Side-chain replacements in a nanobody directed at a bacterial GIY-YIG protein

The target was a bacterial protein of the GIY-YIG nuclease family, or possibly one domain of it. Its site combined strand residues, flanking loops and neighbouring helices, offering exposed backbone, aromatic rings and basic side chains. All structures and effects on binding described here came from computation rather than experiment.

Target sequence: MYYVYILQSKKNQSLYIGYTTDIEKRLTEHNSGKSQATRPFRPYELIYYEAFVNMKDAKSREEYLKSGWGRRTINKMLKNYFL

Starting nanobody, numbered sequentially along the chain: QVQLVESGGGLVQAGGSLRLSCAVSGRLRSNYVIGWFRQAPGKEREFVAGITWSTGFTYVADSAKGRFTISRDNAKNSVYLQMDSLKPEDTALYYCAAGLGLITDNDGLDFKGEYWGQGTQVTVSS

In the starting model, CDR3 residues G101 and I103 formed backbone hydrogen bonds with the target's strand residue L15, while L102 and I103 packed on the surrounding side chains. Binder D110 made a salt bridge with target R71. CDR1 met the target's helical N75 and F82, and CDR2 lay against its loop residues K11, N12 and F41. Each mutant was compared with the baseline, the best design up to that point.

S54T, in CDR2, left predicted binding essentially unchanged. The serine had only grazed target Q13, and the threonine made no lasting contact. This position appeared to lie at the margin of the interface, and the starting design remained the baseline.

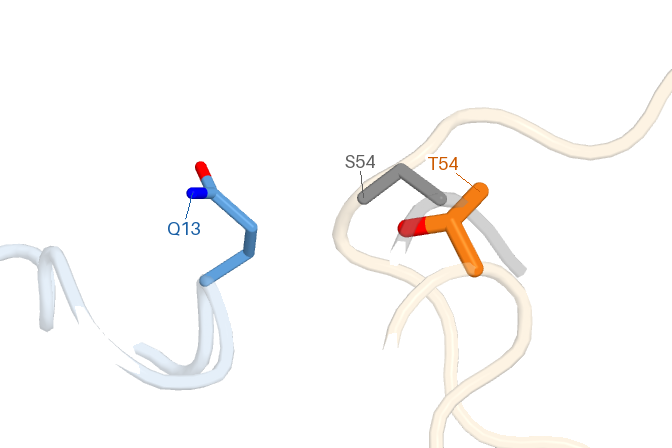
S54T near target Q13, with the old side chain gray, the new one orange and target residues blue, as in all the close-ups. In every panel, a dashed line is a polar contact in that particular model; the text goes by what most predictions agree on, which may be fewer bonds.

The CDR3 mutant G101T/L102F/F111G was a poorer predicted binder and was discarded. G101 had paired with the backbone of target L15, L102 had packed among the target's L15, Y16, I17, K66 and R71, and F111 had brushed R71. The mutant could not be placed reliably, so the loss could not be traced to one replacement.

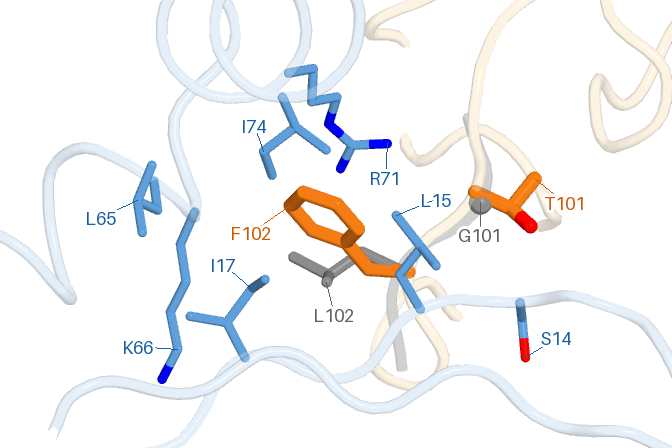
G101T and L102F among target residues including L15, I17, K66 and R71.

Y59L was expected neither to help nor to hurt. This CDR2 tyrosine had hydrogen-bonded to target N12 and rested on F41, whereas the shorter leucine, lacking a hydroxyl, kept neither contact. The tyrosine's interactions therefore seemed dispensable in this design, although the replacement was not retained.

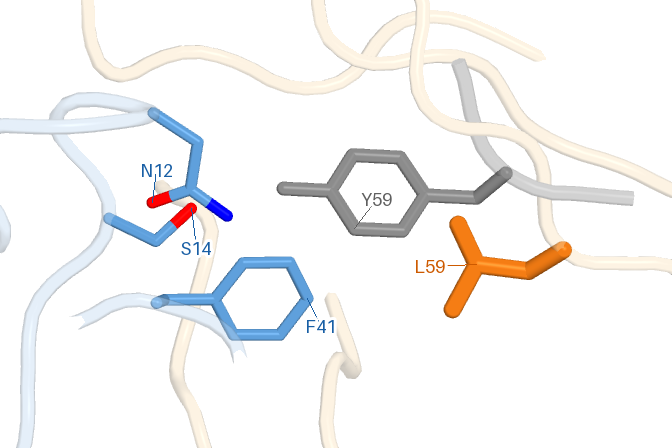
Y59L beside target N12, S14 and F41.

F57Y/L100T/G101V was a better predicted binder and became the baseline. In CDR2, Y57 kept the phenylalanine's packing on target K11, N12 and F41. In CDR3, T100 gave up most of the leucine's contact with target L15, R71 and N75, while V101 preserved the backbone bond to L15 and added packing on S14. Valine favours extended backbone and may have suited this strand pairing, but its contribution was not isolated. Binder S30 also gained a hydrogen bond to the backbone of target F82.

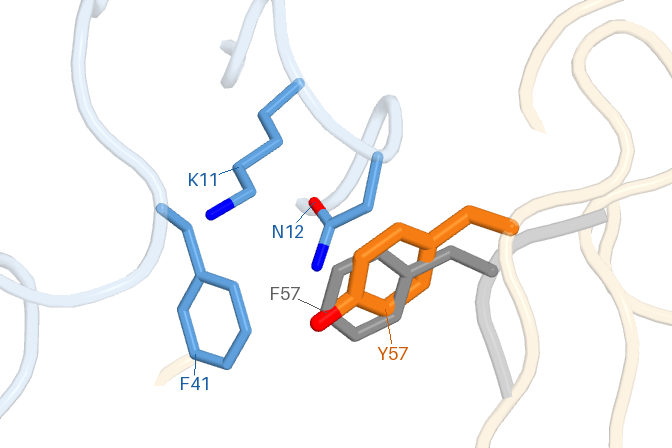
F57Y against target K11, N12 and F41.

Y59P/L102V/L109G was expected to hurt binding severely, and the baseline stood. It removed the binder's Y59 hydrogen bond to target N12, shortened the side chain lying between the target's strand and R71, and deleted the packing of L109 on target F41. Proline and glycine could also have disturbed the nanobody's backbone, but no dependable complex was available to distinguish these possibilities.

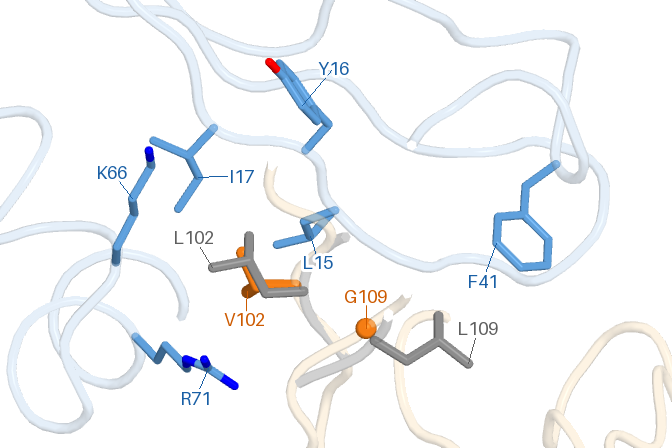
L102V and L109G with target L15, Y16, I17, F41, K66 and R71.

R29I/N31M/D110Y, likewise rejected, was a much poorer predicted binder. In CDR1, R29 had hydrogen-bonded to the backbone of target N75 and N31 had packed on F82. In CDR3, D110 had held target R71 through a salt bridge and a backbone hydrogen bond. Losing that charge pair was a plausible cause, though the binding mode was uncertain and all three positions had changed together.

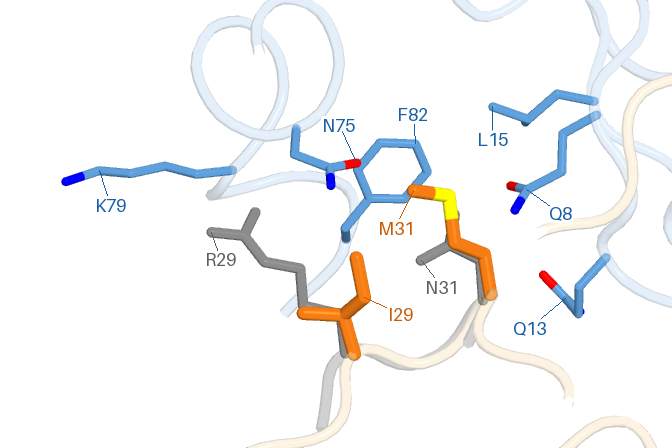
R29I and N31M near target residues including N75, K79 and F82.

R29T alone was expected to help, and it was carried forward. The arginine's bond to the backbone of target N75 gave way to threonine packing on F82 and L83, and binder N31 gained a hydrogen bond to N75. A small, uncharged side chain probably suited this hydrophobic end of the target better than a long cation near the target's K79.

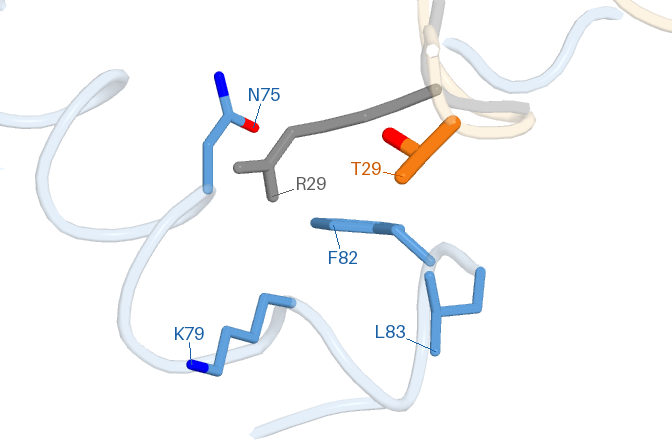
R29T with target N75, K79, F82 and L83.

With L102V on its own, predicted binding stayed about level and the baseline was kept. Valine retained the contacts with target I17 and R71 but lost those with L15, Y16 and K66. The position evidently tolerated a smaller hydrophobic residue, suggesting that the earlier loss with Y59P/L102V/L109G depended on the other replacements or on their combination.

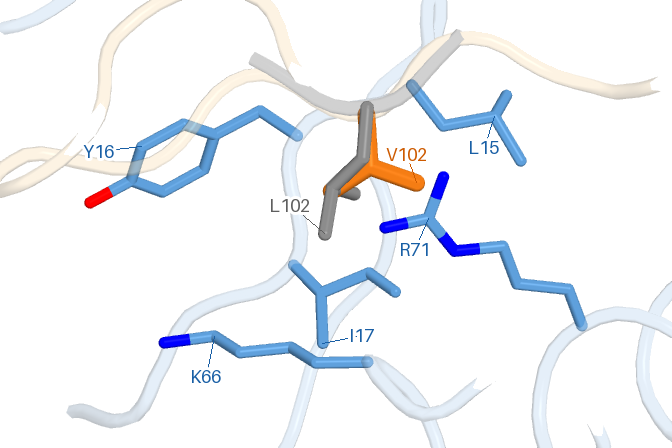
L102V among target L15, Y16, I17, K66 and R71.

T55S/T100N/D105I gave a far poorer predicted binder and was set aside. CDR2 residue S55 gained a hydrogen bond to target Q13, and N100 packed on R71 where the threonine had made a backbone hydrogen bond. I105, however, lost the aspartate's hydrogen bond and packing with target Y16. The polar interactions lost from CDR3 may have outweighed the gain in CDR2, although no single replacement could be blamed.

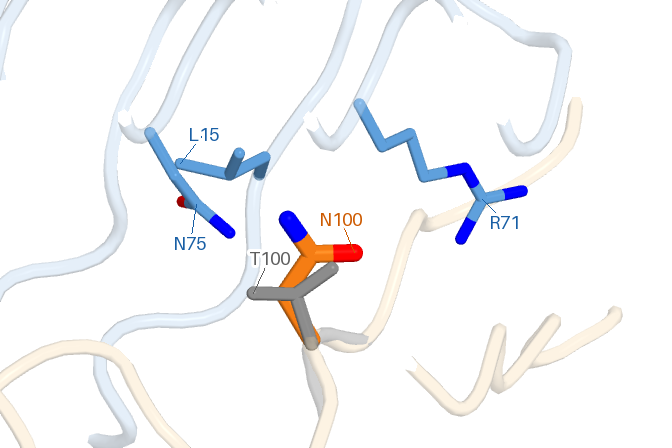
T100N near target L15, R71 and N75.

Y32W/Y57W/L102D was also expected to hurt greatly and was not pursued. The binder's Y32 had hydrogen-bonded to target N75, and Y57 had packed on N12; both became bulkier and lost their hydroxyls. Aspartate at 102 brought a charge to a position that had packed on target L15, Y16 and I17, where shedding its water would probably be costly. Without a trustworthy model of the complex, these explanations remained tentative.

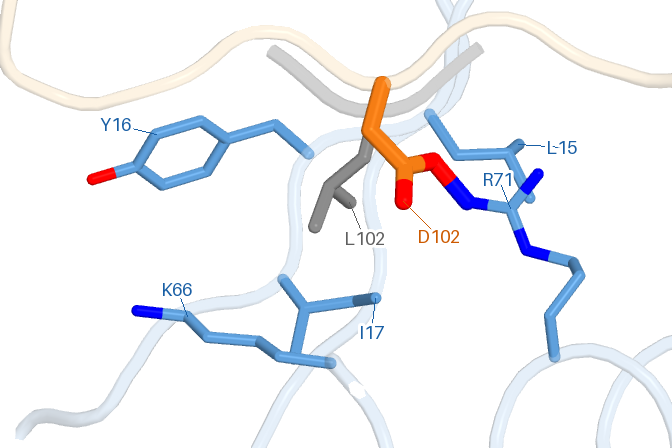
L102D with target L15, Y16, I17, K66 and R71.

Replacing three CDR3 residues in T100Q/I103Y/T104I produced a much poorer predicted binder, leaving the baseline in place. T100 had made a backbone bond with target R71, and T104 had barely reached A37. I103 had been closely surrounded by the target's S14, Y16, A37, F41 and Y44 while pairing with the L15 backbone. A tyrosine may have been too large for that space, but no convincing binding mode emerged to confirm this.

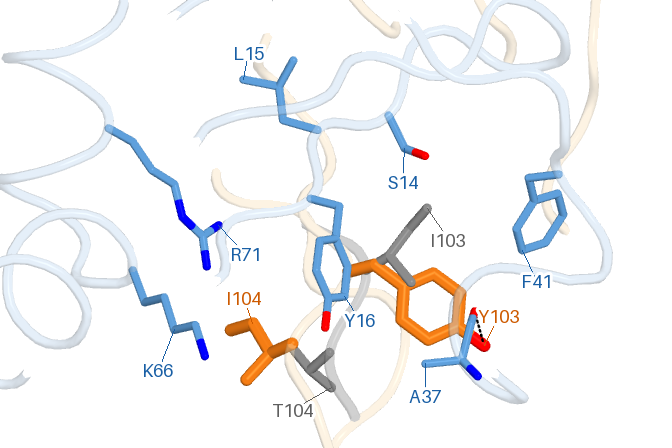
I103Y and T104I near target residues including S14, Y16, A37 and F41.

D107G was expected to help and entered the baseline. The CDR3 aspartate had made no persistent contact, and the glycine only skimmed target A37, so local contacts did not explain the gain. Glycine may have let the loop settle differently. Elsewhere, binder T52 regained contacts with target N12 and Q13, and Y59 hydrogen-bonded to S14, while some CDR3 packing on A37 and Y16 was lost.

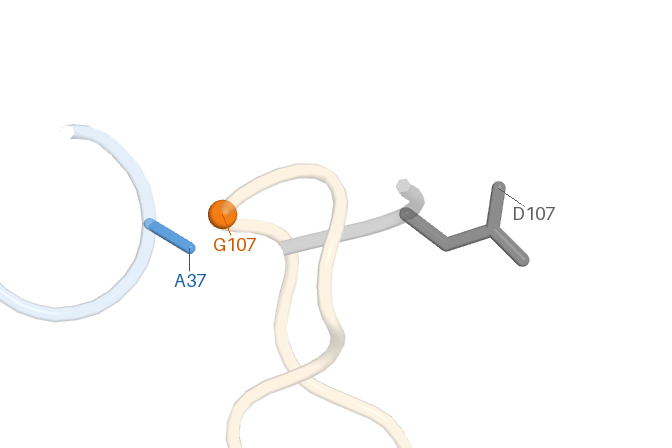
D107G near target A37, with the old binder superimposed on the new pose.

V101L/T104V/L109E was a poorer predicted binder and was dropped. L101 kept the backbone bond to target L15 but lost the valine's packing on S14, and V104 remained peripheral. E109 scarcely met target F41, on which the leucine had packed. The two lost packing contacts offered a likely explanation, since a carboxylate is a poor partner for an aromatic face, but their effects were not separated.

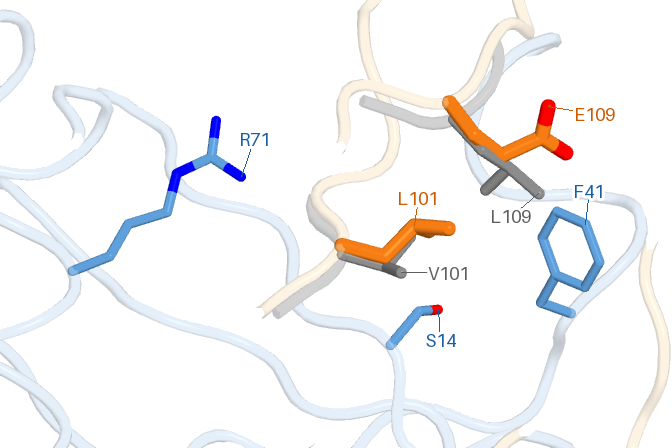
V101L and L109E with target S14, F41 and R71.

T52S/T55V/K112E proved a better predicted binder and was adopted. In CDR2, S52 lost the threonine's hydrogen bond to the target's N12 backbone, while V55 extended its position's packing from Q13 to N12 as well. In CDR3, a lysine lying against target R71 became a glutamate that packed on G68 and formed salt bridges with both R71 and R72. Binder G113 also gained a backbone hydrogen bond to R72. Charge reversal beside two arginines was the most natural explanation, although it was not tested alone.

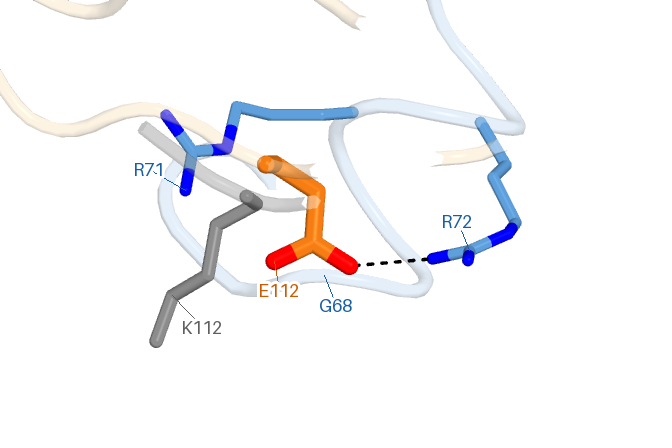
K112E facing target G68, R71 and R72.

N106S made no appreciable difference to predicted binding and was not kept. Asparagine and serine both lay at the limit of contact with target A37, consistent with a CDR3 position that contributed little directly.

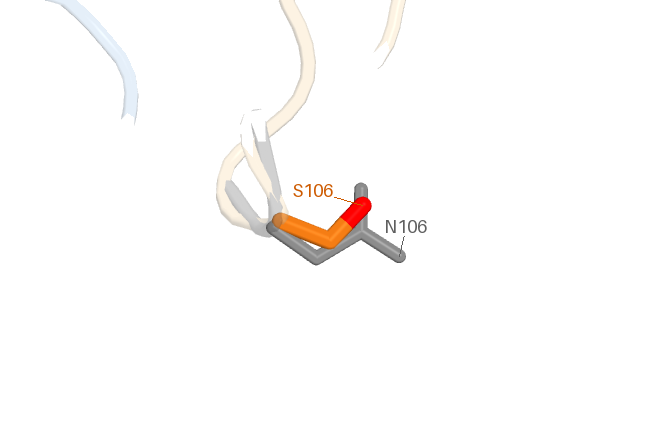
N106S, with no target residue close enough to be drawn.

For E114D, the expected effect was again neutral, and the baseline was retained. The CDR3 glutamate had packed on target R72 and hydrogen-bonded to N75. The shorter aspartate instead formed a salt bridge with R72, while binder E112 and G113 lost their bonds to that arginine. The interaction thus appeared to have been transferred rather than added.

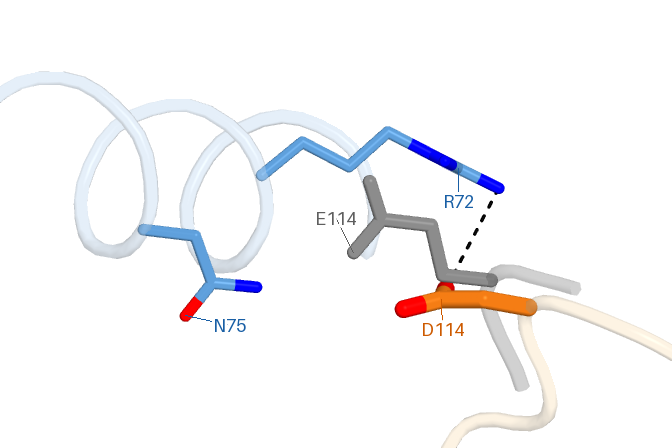
E114D beside target R72 and N75.

L102F/N106S/E112Q was neither a better nor a poorer predicted binder, and it was not adopted. F102 packed on target L15, I17 and R71 but lost Y16 and K66, and S106 stayed marginal. Q112 still touched target R71 but made neither salt bridge. Phenylalanine could therefore be accommodated at 102. Unless it masked a loss at 112, the result also suggested that removing the lysine's positive charge had mattered more than adding a negative one.

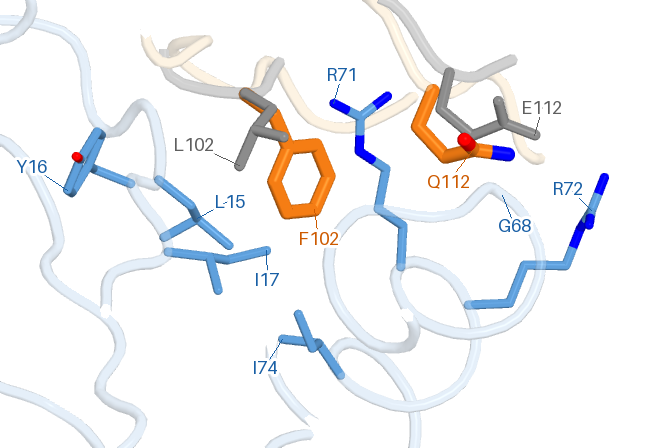
L102F and E112Q with target residues including L15, I17, R71 and R72.

The best design overall carried R29T/T52S/T55V/F57Y/L100T/G101V/D107G/K112E. It was a far better predicted binder than the starting nanobody, and its interface was modelled with confidence.

Final sequence: QVQLVESGGGLVQAGGSLRLSCAVSGRLTSNYVIGWFRQAPGKEREFVAGISWSVGYTYVADSAKGRFTISRDNAKNSVYLQMDSLKPEDTALYYCAAGTVLITDNGGLDFEGEYWGQGTQVTVSS

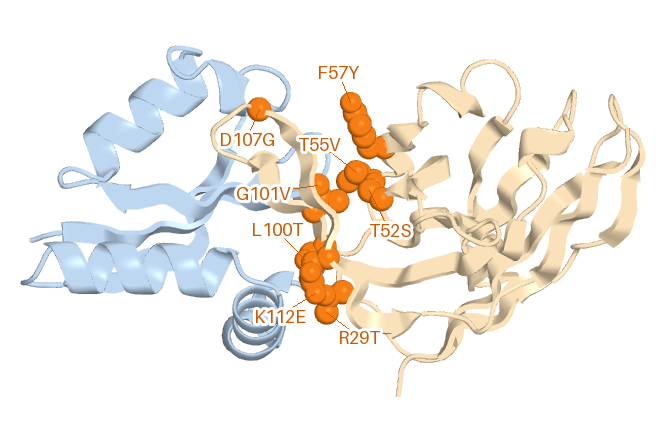
The final complex, with the target pale blue, the binder pale orange and side chains differing from the start as orange spheres.

Taken together, the predictions favoured a CDR3 that paired with the backbone of target L15 through binder positions 101 and 103. Valine at 101 and isoleucine at 103 covered the target's S14, Y16, F41 and Y44, supported by leucine at 109. Position 102 accepted leucine, valine or phenylalanine against target I17 and R71. The basic helix bearing R71 and R72 was matched by binder D110, glutamate or glutamine at 112, and either acid at 114, while D105 engaged target Y16 and K66. In CDR1, a small neutral residue at 29 suited target F82 and L83, with N31 and Y32 bonding to N75. In CDR2, V55 and Y57 covered the target around N12, and glycine was preferred at 107 in CDR3.

The predictions argued against arginine at binder position 29 and, less directly, lysine at 112. Charge at 102 or 109, a large aromatic residue at 103, and hydrophobic replacements for D105 or D110 also appeared best avoided, although each occurred only in poorer mutants that carried other replacements too.